# An antibody Fv against oligoribonuclease

Our target was oligoribonuclease from Gammaproteobacteria, an enzyme that degrades very short RNAs.

Target sequence: MSFHESNLIWLDLEMTGLEPKTDKILEIATIVTDCDLNILAEGPVIAIHQSDELLNGMDEWCVNQHGQSGLTERCRQSVFDEQYAIEQTIKFLEKWVPKGASPMCGNSIGQDRRFLNAYMPVLEDYFHYRNLDISTIKELARRWKPDVLKKVKKKGVHLALEDIHESIAELKVYRTEFFNL

The binder was an antibody Fv, with its heavy and light chains each numbered sequentially.

Starting sequences: VH: EVQLQESGPSLVKPSQTLSLTCSVTGDSVTRNSWSWIRKFPGNKLEYMGYIFSSGDTYYHPSLKSRISITRDTSKNQYYLQLNSVTTEDTATYYCARGYSSYWGQGTSVTVSS VL: DIVLTQSPATLSVTPGDSVSLSCRASQSVENLLHWYQQKSHESPRLLIKYADELLSGIPSRFSGSGSGTDFTLSINSVETEDFGMYFCQQGGSKLRTFGGGTKLEIK

The site spanned the target's Arg76 to Lys91, running from helix through loop to helix, with flanking patches around His49 and Ala118. Every structure and outcome here was computed, and none was confirmed by experiment. Each mutant was compared with the template, the best design up to that point.

## Light CDR2 and heavy CDR1

We began with glutamine in place of light Tyr50, which lay against the target's Tyr84 and Glu87 and hydrogen-bonded to Glu87. By the model, this mutant was far less likely to bind. It had no reliable pose, suggesting that a flexible amide could not replace the ring.

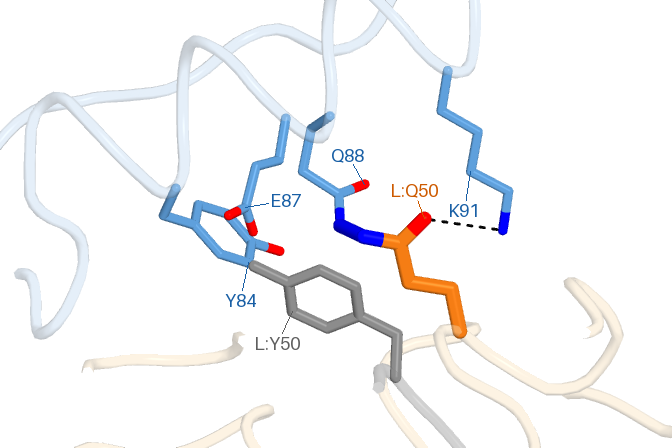
Glutamine in place of light Tyr50 near target Tyr84 and Glu87, with the old side chain gray, the new one orange and target residues blue. In every panel, a dashed line is a polar contact in that particular model; the text counts only contacts that most of the models share.

Next came phenylalanine in place of the same Tyr50, keeping the ring without the hydroxyl. Binding again became far less likely in the prediction, and the Fv could not be placed with confidence. The hydroxyl's bond to the target's Glu87 probably mattered too.

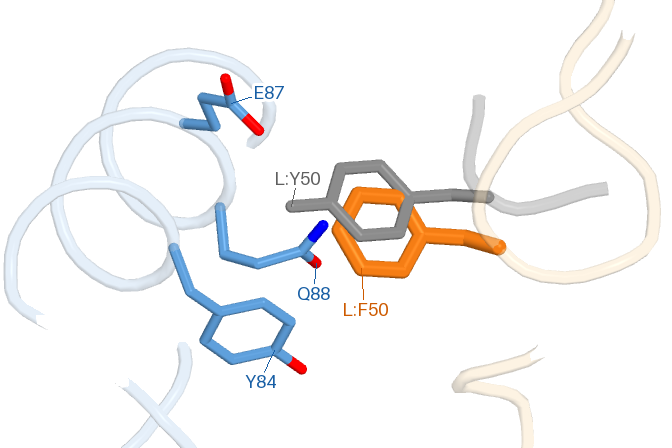
Phenylalanine in place of light Tyr50, beside target Tyr84, Glu87 and Gln88.

Heavy Arg31 hydrogen-bonded to the backbone of the target's Ala118 and rested against Tyr119 and Pro121. With serine in its place, the model judged binding far less likely. No dependable pose emerged; serine was presumably too short to reach that patch.

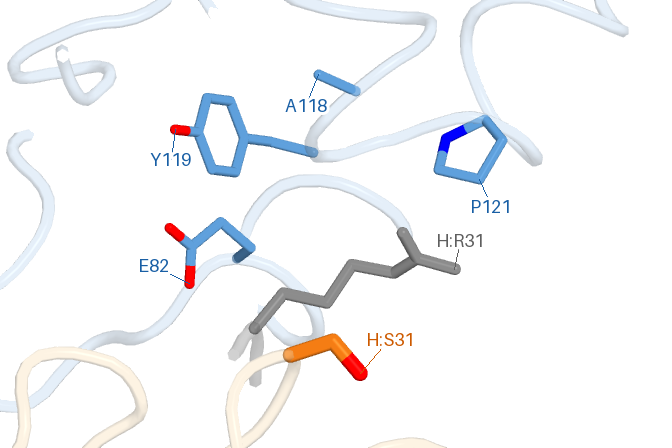
Serine in place of heavy Arg31, with target Ala118, Tyr119 and Pro121.

Light Glu53 leaned on the target's Lys91 and formed a salt bridge with it. Tryptophan in its place gave a mutant predicted to be far more likely to bind, and this became the template. The indole lay across the target's Glu87, Gln88 and Lys91. Covering the carbon-rich stems of those side chains was apparently worth more than an exposed salt bridge.

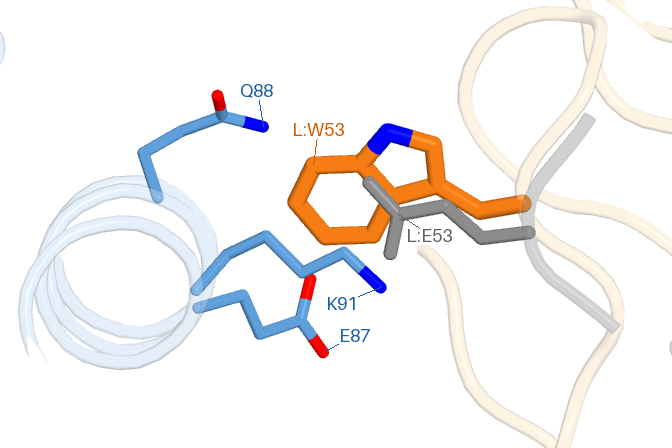
Tryptophan in place of light Glu53, with target Glu87, Gln88 and Lys91.

Then came glutamine in place of heavy Asn32, which made a main-chain hydrogen bond to the target's Glu82, touched Gln83 and bonded to its backbone. The model rated this mutant more likely to bind, so it too was carried forward. Gln32 gave up the bond to Gln83 but also reached Asp81, while heavy Tyr99 gained a main-chain bond to Asp81. A closer fit around that residue may have outweighed some packing lost elsewhere.

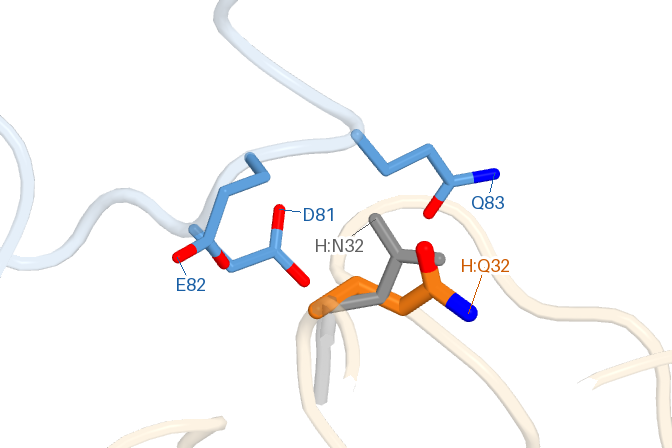
Glutamine in place of heavy Asn32, with target Asp81, Glu82 and Gln83.

## The aromatic contacts and their surroundings

Heavy Tyr99, in CDR3, nestled against the target's Phe80 and Tyr84, its backbone bonding to Asp81 and Gln83. Lysine in its place left the Fv far less likely to bind, by the model. The lysine found a salt bridge with Asp81, but the aromatic packing vanished, as did contacts from heavy Gln32. The charge pair seemed poor compensation.

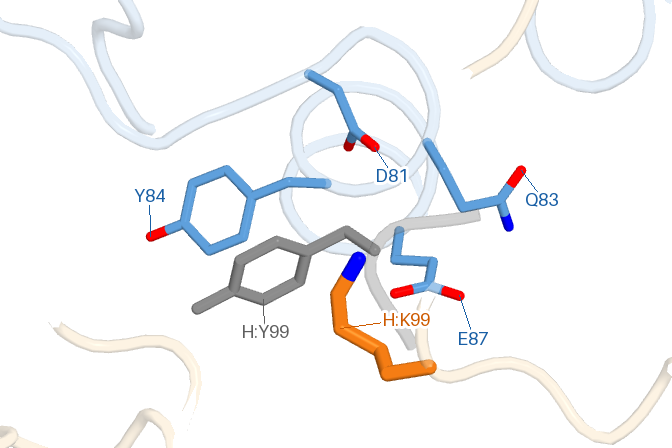
Lysine in place of heavy Tyr99, with the old binder overlaid on the new pose near target Asp81, Gln83 and Tyr84.

We next had aspartate in place of light Trp53, which covered the target's Glu87, Gln88 and Lys91. The predicted chance of binding fell steeply. The pose was uncertain, plausibly because a short acid offered little surface and brought negative charge near Glu87.

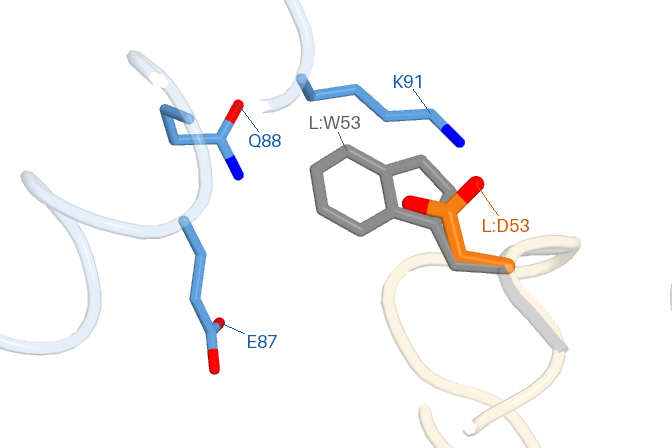
Aspartate in place of light Trp53, overlaid on the earlier design's pose beside target Glu87, Gln88 and Lys91.

Heavy Ser53 hydrogen-bonded to the target's Glu82. Arginine in its place made binding far less likely, according to the model. Rather than pairing with Glu82, it lay against the target's Tyr119, and heavy Arg31 lost its bond to Ala118. Despite new light-chain contacts, the long side chain appeared to disturb a spot suited to a small hydrogen-bond donor.

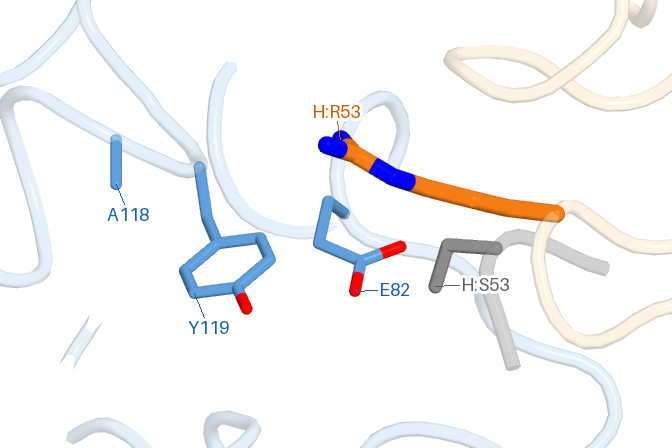
Arginine in place of heavy Ser53, with target Glu82, Ala118 and Tyr119.

## Heavy CDR3 and CDR2

Heavy Gly98 only grazed the target's Asp81 and Gln83. With histidine in its place, the mutant was less likely to bind in the model. The ring merely brushed Asp81, and heavy Gln32 and Ser33 lost main-chain bonds to the target, although those changes alone did not establish a cause.

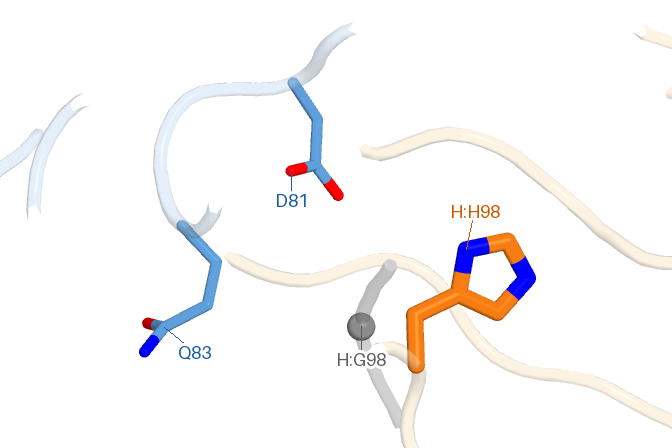
Histidine in place of heavy Gly98, near target Asp81 and Gln83.

Serine in place of heavy Tyr99 removed the ring that met the target's Phe80 and Tyr84. The model considered this mutant far less likely to bind. Serine held no lasting contact with the target. As with lysine, the loss of aromatic packing was the likeliest explanation.

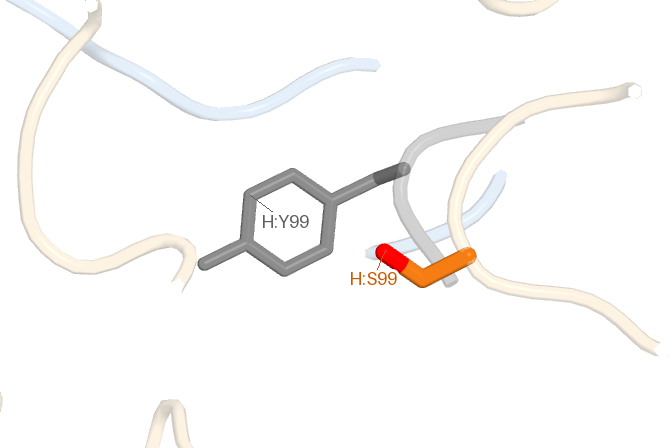
Serine in place of heavy Tyr99, with the old binder overlaid on the new pose and no target residue close enough to draw.

Heavy Ser54 skimmed the target's Lys24, Gln50, Ser51 and Leu54. Glycine in its place left the predicted likelihood of binding about the same, and the template stayed. Glycine still brushed Gln50 and Ser51, so the serine side chain had probably contributed little.

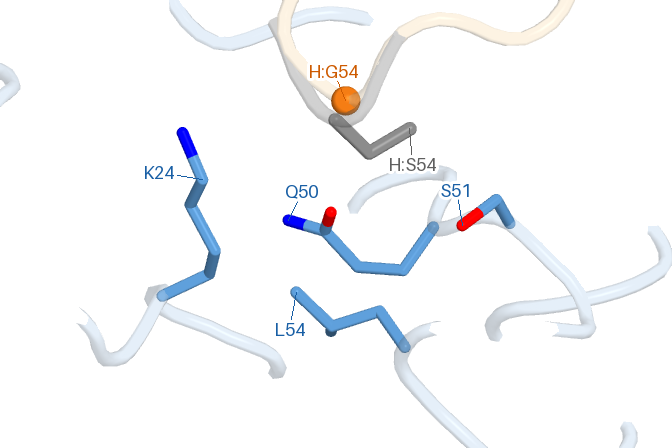
Glycine in place of heavy Ser54, with target Lys24, Gln50, Ser51 and Leu54.

Nearby, heavy Asp56 hydrogen-bonded to the target's His49 and sat against Ser51. Isoleucine in its place yielded a mutant far less likely to bind, by the model. No convincing pose was found. A branched hydrocarbon could not supply that hydrogen bond and probably suited this polar patch poorly.

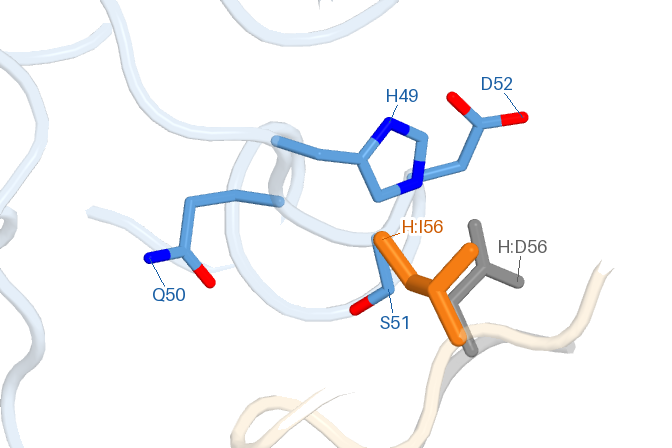
Isoleucine in place of heavy Asp56, overlaid on the earlier design's pose near target His49 and Ser51.

Heavy Ser100 bonded to the target's Gln83 through its backbone and to Glu87 through its hydroxyl. With alanine in its place, binding was predicted to be far less likely. Alanine kept no consistent contact, and neighboring heavy Tyr99 lost its hold on the target's Phe80 and Asp81. The hydroxyl may have helped seat this whole stretch of loop.

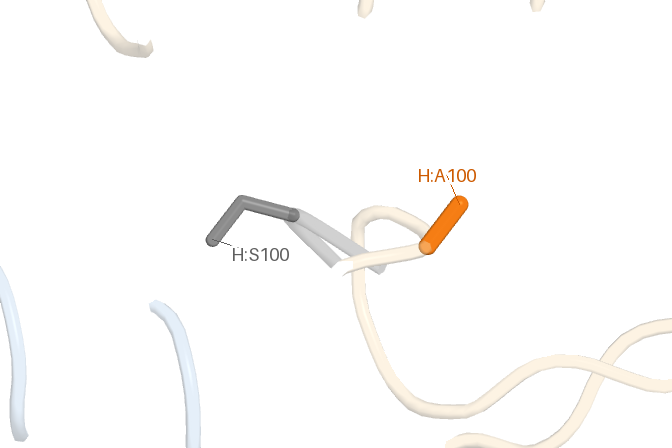
Alanine in place of heavy Ser100, with the old binder overlaid on the new pose and no target residue near enough to show.

Another mutant had isoleucine in place of heavy Gly98, at the margin of the target's Asp81 and Gln83. It was about as likely to bind as the template, by the model, and was not adopted. Isoleucine made no stable contact, while heavy Tyr99 gained contacts with the target's Val79 and Asp81. The main-chain bonds lost with histidine were lost here too, so neither those losses nor bulk alone explained the histidine result.

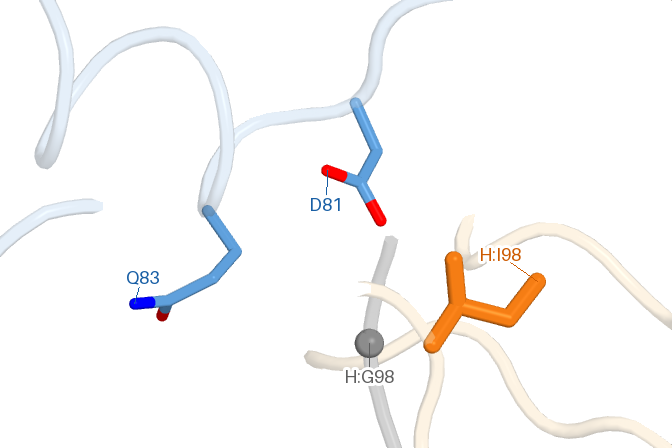
Isoleucine in place of heavy Gly98, near target Asp81 and Gln83.

## Around the target's Glu87 and Gln83

Light Lys49, a framework residue, lay against the target's Glu87 in a salt bridge. Arginine in its place came out far less likely to bind in the prediction. The bridge survived, but heavy Tyr99 lost contacts with the target's Phe80 and Asp81. Perhaps the broader guanidinium group shifted the neighboring loop; preserving charge was not enough.

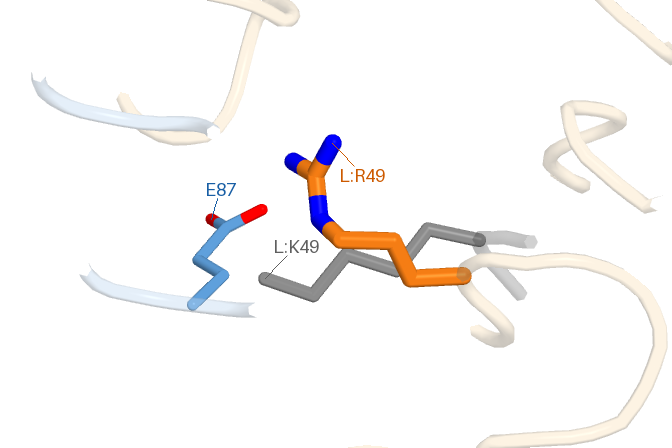
Arginine in place of light Lys49, with target Glu87.

Heavy Arg97 made only glancing contact with the target's Gln83. Leucine in its place lowered the modelled likelihood of binding. Leucine was just as peripheral, yet heavy Gln32 lost its contacts with the target's Asp81, Glu82 and Gln83. The arginine may have supported the binder's loops indirectly.

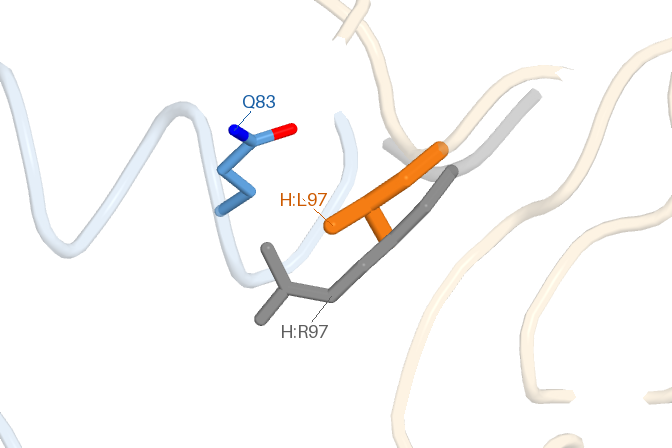
Leucine in place of heavy Arg97, near target Gln83.

Histidine in place of light Tyr50 changed the ring that met the target's Tyr84 and hydrogen-bonded to Glu87. By the model, this mutant was far less likely to bind. Its pose was unreliable. Taken with glutamine and phenylalanine, this suggested that the position needed both tyrosine's ring and the reach of its hydroxyl.

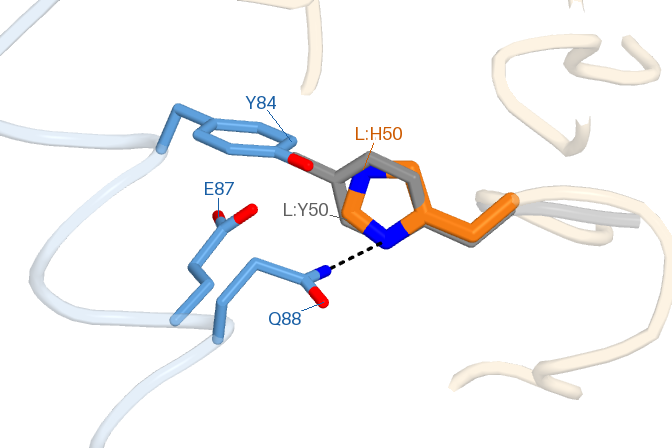
Histidine in place of light Tyr50, with target Tyr84, Glu87 and Gln88.

## What the site wants

The best design carried tryptophan in place of light Glu53 and glutamine in place of heavy Asn32. Its modelled interface was confident, and it was predicted to be far more likely to bind than the starting Fv.

Final sequences: VH: EVQLQESGPSLVKPSQTLSLTCSVTGDSVTRQSWSWIRKFPGNKLEYMGYIFSSGDTYYHPSLKSRISITRDTSKNQYYLQLNSVTTEDTATYYCARGYSSYWGQGTSVTVSS VL: DIVLTQSPATLSVTPGDSVSLSCRASQSVENLLHWYQQKSHESPRLLIKYADWLLSGIPSRFSGSGSGTDFTLSINSVETEDFGMYFCQQGGSKLRTFGGGTKLEIK

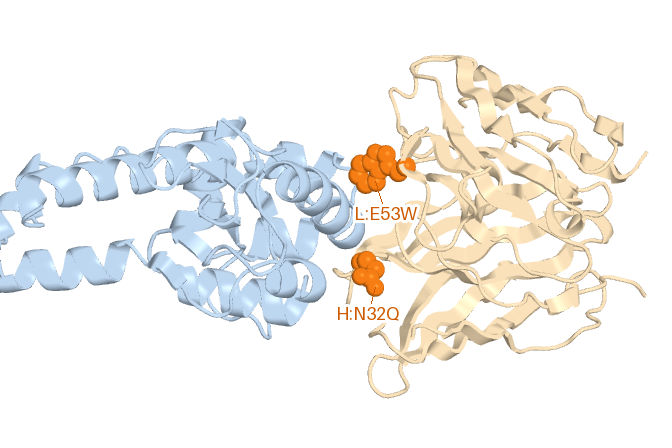
The whole final complex, with the target pale blue, the binder pale orange and side chains that differ from the start as orange spheres.

The predictions favored aromatic cover along the target's loop and helix: heavy Tyr99 against Phe80 and Tyr84, light Tyr50 against Tyr84, and light Trp53 across Glu87, Gln88 and Lys91. They also favored precisely placed polar partners, with light Lys49, light Tyr50 and heavy Ser100 all engaging the target's Glu87. Heavy Gln32, Ser33 and Ser53 met the target's Asp81 to Gln83, though Ser33 was never varied. On the flanks, the model preferred the long heavy Arg31 reaching the target's Ala118 and the acidic heavy Asp56 bonding to His49.

Heavy position 54 tolerated glycine, and heavy position 98 accepted isoleucine better than histidine. The predictions argued against trading aromatic surface for charge, removing hydroxyls bonded to the target's Glu87, enlarging heavy Ser53 or light Lys49 to arginine, and making heavy Asp56 or Arg97 hydrophobic.